# Mutating a minibinder against Poriferisphaera corsica peptidyl-prolyl cis-trans isomerase C

A histidine set among mostly nonpolar side chains marked the binding site on the target, peptidyl-prolyl cis-trans isomerase C from Poriferisphaera corsica. The binder was a helical protein of 91 residues that faced this site mainly with its second helix.

Target sequence: MARAVASHILVSTEAEALELKKEIDAGVSSFADLAKQKSQCPSGRAGGSLGEFGQGDMVPEFDAVVFGDIELGKVSEPVKTQFGYHLLIVEKRIG

Starting binder: SRREAEEIARRIAARLEEIYEETKGPAVLQGYEVGKLVELVKPGEVDRAEREAEELLDRMERFYRRKGDRRLVEKVREIRRLAREHFRALR

Folding the sequences together gives this model.
Amino acid sequence: MARAVASHILVSTEAEALELKKEIDAGVSSFADLAKQKSQCPSGRAGGSLGEFGQGDMVPEFDAVVFGDIELGKVSEPVKTQFGYHLLIVEKRIG
Amino acid sequence: SRREAEEIARRIAARLEEIYEETKGPAVLQGYEVGKLVELVKPGEVDRAEREAEELLDRMERFYRRKGDRRLVEKVREIRRLAREHFRALR
């Protein structure tokens, strides 16, 4: 059964999400630091950590990214939910 | 009443904060989402917000049951009871 370790940042707008992704991709800021500074979710206090979880533990939009083809350590394109835009990063896939 | 719903919302927020302090994992995001549904529900949207909150609480409870964390399961169940009271008070 596939499992993963991942983190996220939740912001209100796509433009903000894209700006944060740009900063992380350029090495200007770390994902964890921006999660602490900008994320609307309390997981931001822990650098955006969602810990370890399996397929089906999250909403399908997250599963598609986390268990898809994105390279470990790369920040996803923004993922929209009714609560805003999420940036995802996968640290580890297990199984 | 609105005053009752606001009091219950504060109790929900306090219980969610306990979860955030005790754990990492998808339940922190799902808890945040429940909190926003409670905080931002508009007149005429109560039935939809309650259904969405129940679905998120089901995912949270399932997650902690799989981990064998009975204490966090009970905290999720308490939040569910409060959320039901909250939405009922708004009707």
């Amino acid at each position: 059964m596939a499992r993963a370790v991942a983190s996220h940042i939740l912001v209100s707008t796509e433009a903000e999400a894209l700006e944060l992704k740009k900063e992380i991709d350029a090495g200007v800021s770390s994902f964890a630091d921006l999660a602490k500074q900008k994320s609307q979710c309390p997981s931001g206090r822990a650098g955006g950590s969602l810990g370890e979880f399996g397929q089906g533990d999250m909403v399908p939009e997250f599963d598609a990214v986390v268990f898809g083809d994105i390279e470990l350590g790369k920040v996803s394109e923004p993922v929209k939910t009714q609560f805003g835009y999420h940036l995802l990063i996968v640290e580890k896939r297990i199984g | 009443s609105r005053r009752e719903a606001e009091e219950i919302a504060r109790r929900i927020a306090a219980r969610l904060e306990e979860i955030y302090e005790e754990t990492k994992g998808p339940a922190v995001l799902q808890g945040y989402e429940v909190g926003k549904l409670v905080e931002l529900v508009k007149p005429g949207e109560v039935d939809r917000a309650e259904r969405e909150a129940e679905e998120l609480l089901d995912r949270m409870e399932r997650f902690y049951r799989r981990k064998g964390d009975r204490r966090l399961v009970e905290k999720v169940r308490e939040i569910r009871r409060l959320a039901r009271e909250h939405f009922r008070a708004l009707r």

All structures were modeled, so every effect on binding is a prediction, not a measurement. Each step was made on the best design up to that point, called the parent, and compared with it.

## Step 1: K24G

K24G scored about level with the parent and was not kept. Binder Lys24, in the loop between helices 1 and 2, had rested against target Ala46, whereas glycine made no lasting contact. The lysine's contact therefore seemed to contribute little.

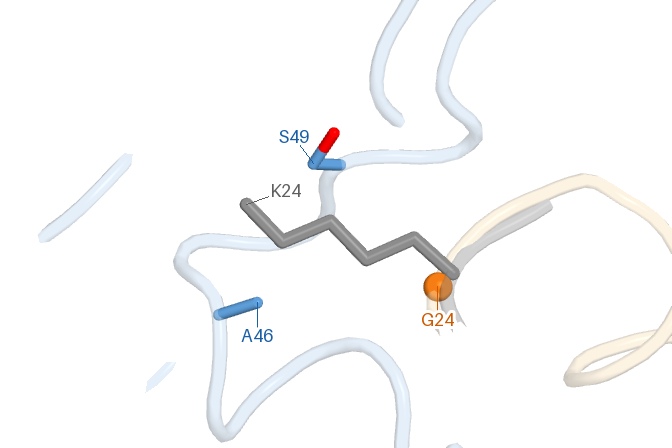
K24G beside target Ala46 and Ser49, with the old side chain in gray, the new one in orange and target residues in blue. Dashes in these pictures mark polar contacts in a single prediction; some don't hold up in repeat predictions, and the text doesn't count them.

## Step 2: E33A+E52F

E33A+E52F was predicted to diminish binding, and the parent stayed. On binder helix 2, Ala33 still lay against target Phe83, as the glutamate had. On helix 3, Glu52 had hydrogen-bonded to target Gln82, and phenylalanine found nothing to replace that bond. This loss may explain the decline, although the smaller side chain at 33 could have contributed.

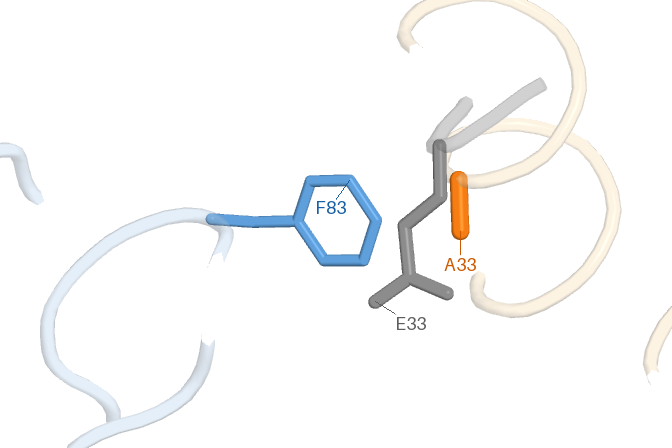
E33A next to target Phe83.

## Step 3: Y20W+P26A

Y20W+P26A scored far below the parent and was dropped. Tyr20 on binder helix 1 had leaned on target Pro42, and Pro26, at the start of helix 2, on target Phe53 and Met58. The variant could not be placed reliably. Either the larger ring at 20 or the loss of proline's rigid ring could have spoiled the fit.

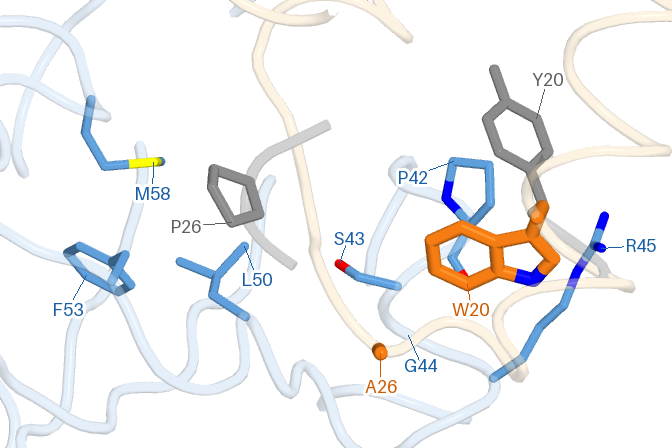
Y20W+P26A laid onto the parent's pose, with target Pro42, Ser43, Gly44, Arg45, Leu50, Phe53 and Met58.

## Step 4: T23R+K36R

T23R+K36R was predicted to boost binding and became the parent. In the binder's loop, Thr23 had made no steady contact, while Arg23 grazed target Arg45, Ala46 and Ser49. On helix 2, Arg36 lay against target Phe83, as lysine had. Arginine's flat guanidinium group may suit an aromatic face better, but neither mutation was tested alone, so neither could take the credit.

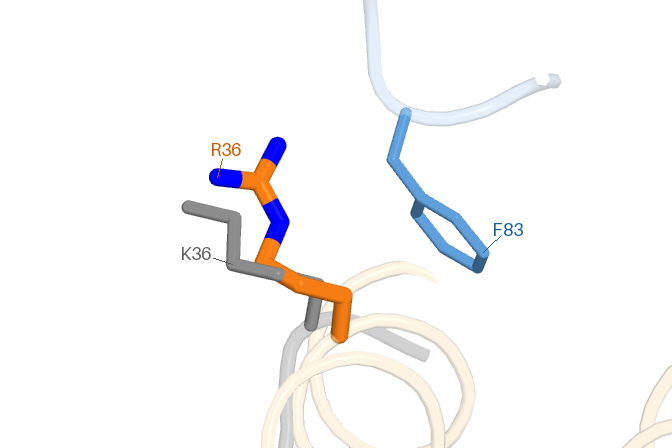
K36R alongside target Phe83.

## Step 5: R23F+P26F

With R23F+P26F, the design scored far below the parent and was set aside. Binder Arg23 had only brushed the target, whereas Pro26 had fitted against target Phe53 and Met58. No dependable binding mode emerged. Phenylalanine is nonpolar enough for that patch but may have been too bulky at 26, and harm from the loop mutation could not be excluded.

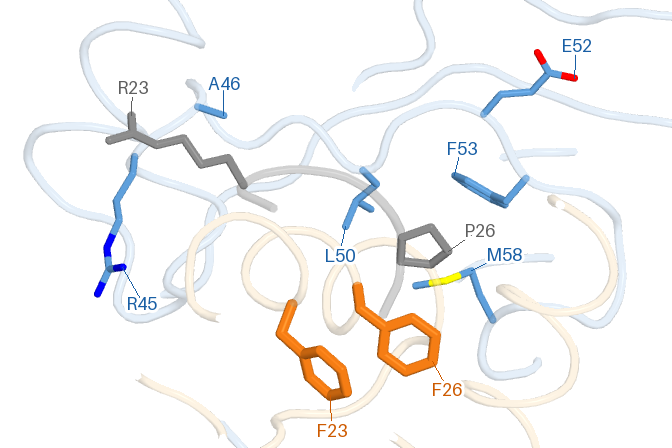
R23F+P26F overlaid on the parent's pose, near target Arg45, Ala46, Leu50, Glu52, Phe53 and Met58.

## Step 6: L29E

L29E was predicted to diminish binding sharply and was discarded. Leu29 on binder helix 2 had occupied a pocket formed by target His8, Cys41, Leu50, Phe62 and His86. With glutamate there, the binder's position became uncertain. Burying a carboxylate means stripping away its water, a cost that this largely nonpolar pocket probably could not repay despite its histidines.

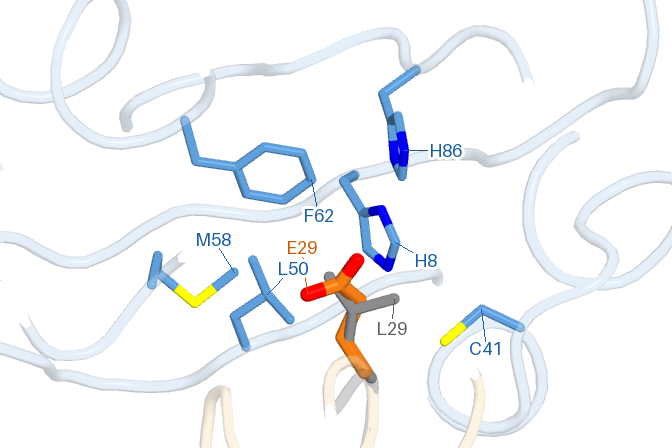
L29E among target His8, Cys41, Leu50, Met58, Phe62 and His86.

## Step 7: L29K+Q30N

L29K+Q30N scored far below the parent, which remained in place. Binder Leu29 had filled the pocket while its neighbor Gln30 hydrogen-bonded to the backbone of target Asp57, but the variant had no trustworthy placement. Together with L29E, this suggested that the pocket disfavored either charge, though the shorter reach of asparagine may also have mattered.

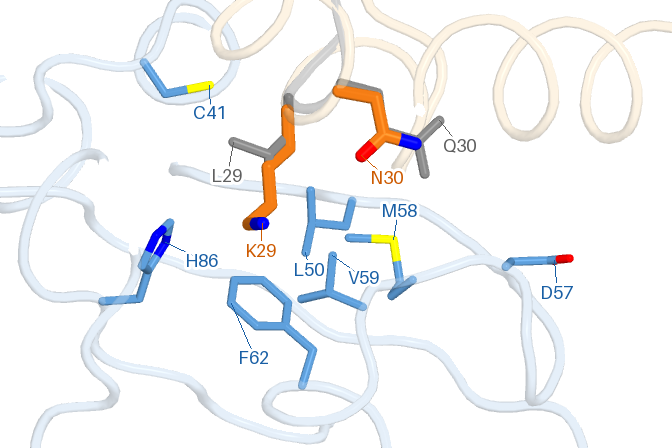
L29K+Q30N set onto the parent's pose, with target Cys41, Leu50, Asp57, Met58, Val59, Phe62 and His86.

## Step 8: G25S

G25S scored above the parent and was carried forward. Gly25, the binder's last loop residue before helix 2, had formed a backbone-to-backbone hydrogen bond with target Leu50. Serine only skimmed target Ser49, Leu50 and Gly51, so the contacts did not explain the gain. Serine is less flexible than glycine and often caps the start of a helix, which may have steadied this turn.

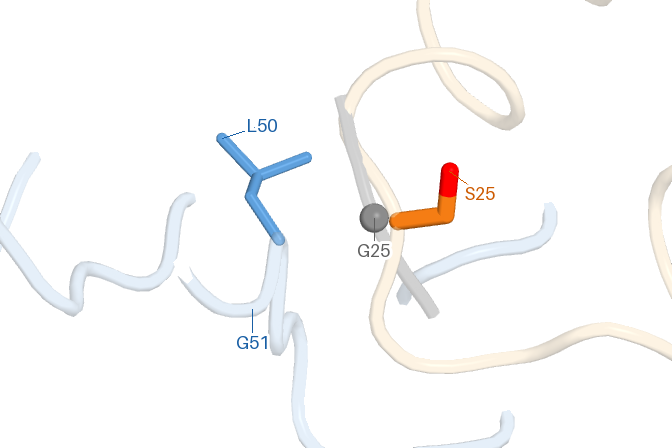
G25S beside target Leu50 and Gly51.

## Step 9: P26V+Y32T

P26V+Y32T was predicted to diminish binding greatly and went no further. On binder helix 2, Pro26 had met target Phe53 and Met58, and Tyr32 had spread across target Leu10, Gln40, Cys41 and Pro42. The modeled complex was no longer reliable. Threonine cannot cover as much surface as a tyrosine ring, and both new residues are beta-branched, a shape that helices tend to disfavor. Either mutation could have been responsible.

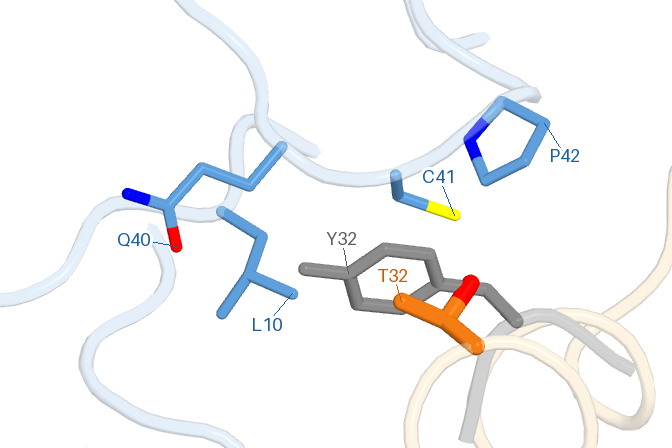
Y32T with target Leu10, Gln40, Cys41 and Pro42.

## Step 10: P26G+E52Y

The pair P26G+E52Y scored far below the parent and was rejected. Binder Pro26 had covered target Phe53 and Met58, and binder Glu52 had bonded to target Gln82, but the variant settled into no clear arrangement. Glycine offers no side chain for packing and loosens a helix, a plausible cause that could not be separated from the change at 52.

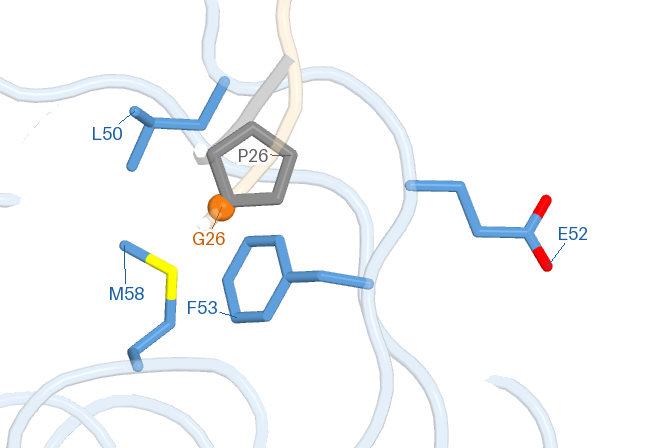
P26G near target Leu50, Glu52, Phe53 and Met58.

## Step 11: K24W+R59S

K24W+R59S was predicted to diminish binding severely, so the parent stood. Binder Lys24 had by now been resting on target Ser49, and Arg59 on helix 3 had hydrogen-bonded to the backbone of target Gly56 and Asp57. The variant's placement was too uncertain to assign contacts. Tryptophan may have crowded the loop, and serine was probably too short to reach the arginine's partners.

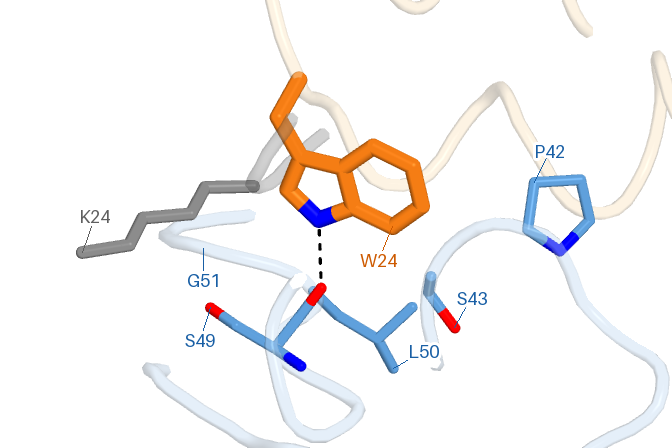
K24W with target Pro42, Ser43, Ser49, Leu50 and Gly51.

## Step 12: L37M+F63V

L37M+F63V left predicted binding essentially unchanged and was not adopted. Met37 on binder helix 2 took over leucine's contact with target Phe83. On helix 3, Phe63 had lightly touched target Glu52, and Val63 brushed target Asp57 instead. Binder Arg66 also came near the like-charged target Arg3. Both mutated positions appeared to tolerate another nonpolar residue, unless opposing effects canceled.

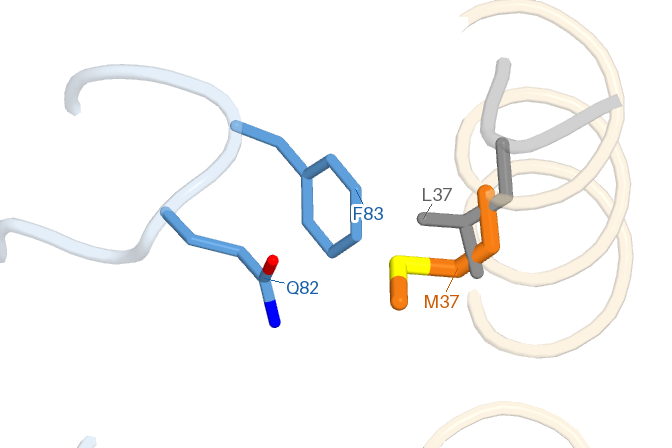
L37M next to target Gln82 and Phe83.

## Step 13: Q30L

Q30L was predicted to boost binding and gave the new parent. Binder position 30 exchanged its hydrogen bond to the backbone of target Asp57 for packing against target Met58, and binder Arg59 settled against that methionine too. Covering its greasy side chain was probably worth more than a hydrogen bond for which water could compete.

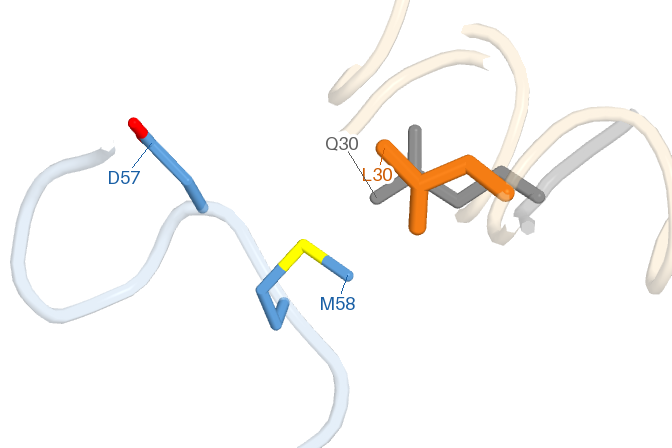
Q30L beside target Asp57 and Met58.

## Step 14: E17Y+R59Y

E17Y+R59Y scored below the parent and was not retained. Glu17 on binder helix 1 had formed a salt bridge with target Arg45, whereas Tyr17 lay against that arginine and target Pro42. Binder Tyr59 lost the contact that Arg59 had made with target Met58.

The binder also shifted. Its Tyr20 left target Pro42 for Ser43, Ala46 and a hydrogen bond to the Ser49 backbone, its Val28 came off target Pro42, and its Leu29 came off target Cys41. The new contacts apparently did not make up for the lost charge pair and packing, though each mutation's share was unknown.

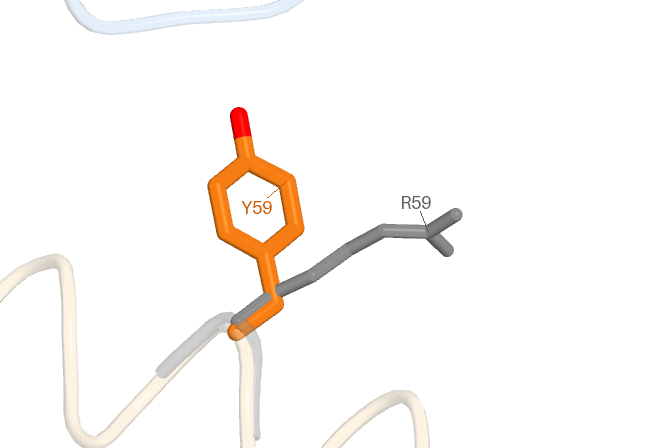
R59Y with the parent laid onto the new pose and no target residue near enough to draw.

## Step 15: P26M

P26M scored far below the parent and was dropped. Binder Pro26 had sat against target Phe53 and Met58, and with methionine the binder could not be positioned convincingly. Here the change at 26 came alone, so replacing the proline was enough to do the damage. Since methionine is also nonpolar, proline's compact shape and constrained backbone seemed to be what mattered, consistent with the alanine, phenylalanine, valine and glycine variants.

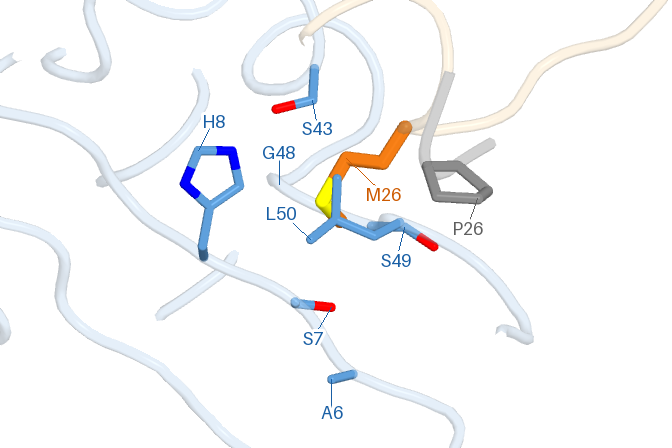
P26M laid onto the parent's pose, with target Ala6, Ser7, His8, Ser43, Gly48, Ser49 and Leu50.

## Step 16: K24Y

K24Y was predicted to diminish binding steeply and was not kept. Binder Lys24 had rested on target Ser49, while tyrosine lay against target Ser43, Arg45 and Ala46. Elsewhere, binder Leu30 lost its contact with target Met58. A large ring in this loop may have disturbed the seating of helix 2, which would fit both the tolerance of glycine and the poor showing of the tryptophan variant.

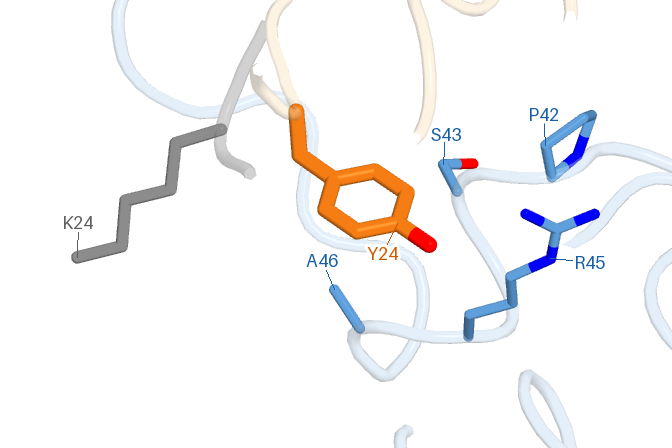
K24Y with the parent laid onto the new pose, near target Pro42, Ser43, Arg45 and Ala46.

## The resulting design: T23R+G25S+Q30L+K36R

The best design was the one from step 13. It scored far above the starting binder, and its interface was modeled with confidence.

Final binder: SRREAEEIARRIAARLEEIYEERKSPAVLLGYEVGRLVELVKPGEVDRAEREAEELLDRMERFYRRKGDRRLVEKVREIRRLAREHFRALR

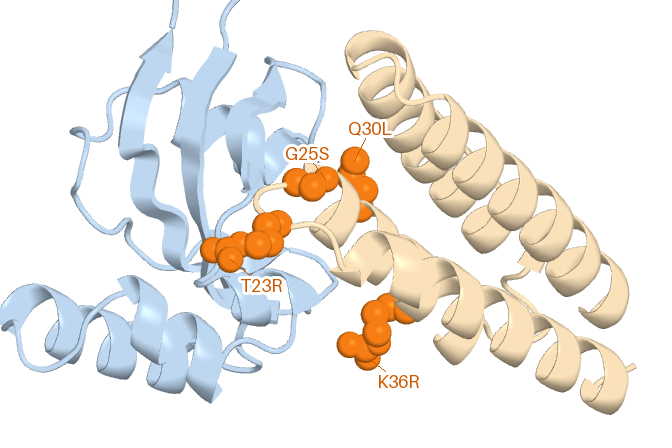
The whole final complex, with the target in pale blue, the binder in pale orange and side chains that differ from the start as orange spheres.

## What the predictions favored

The predictions favored a nonpolar core on binder helix 2: proline at 26 against target Phe53 and Met58, leucine at 29 in the pocket containing target His8, Phe62 and His86, and leucine at 30 on target Met58. Binder Tyr20, Val28 and Tyr32 gathered around target Pro42, and binder Glu33, Arg36 and Leu37 around target Phe83, although none of these was tested alone.

At the edges, the favored design paired binder Glu17 with target Arg45 and binder Arg66 with target Asp57, and laid binder Arg59 on target Met58. Its loop carried serine at 25 and arginine at 23, the latter introduced together with Arg36.

The predictions argued most strongly against replacing binder Pro26, putting a charge at 29 or placing a large aromatic ring at 24. Evidence from paired mutations alone also cautioned against shrinking binder Tyr32 or giving up binder Glu17, Glu52 or Arg59.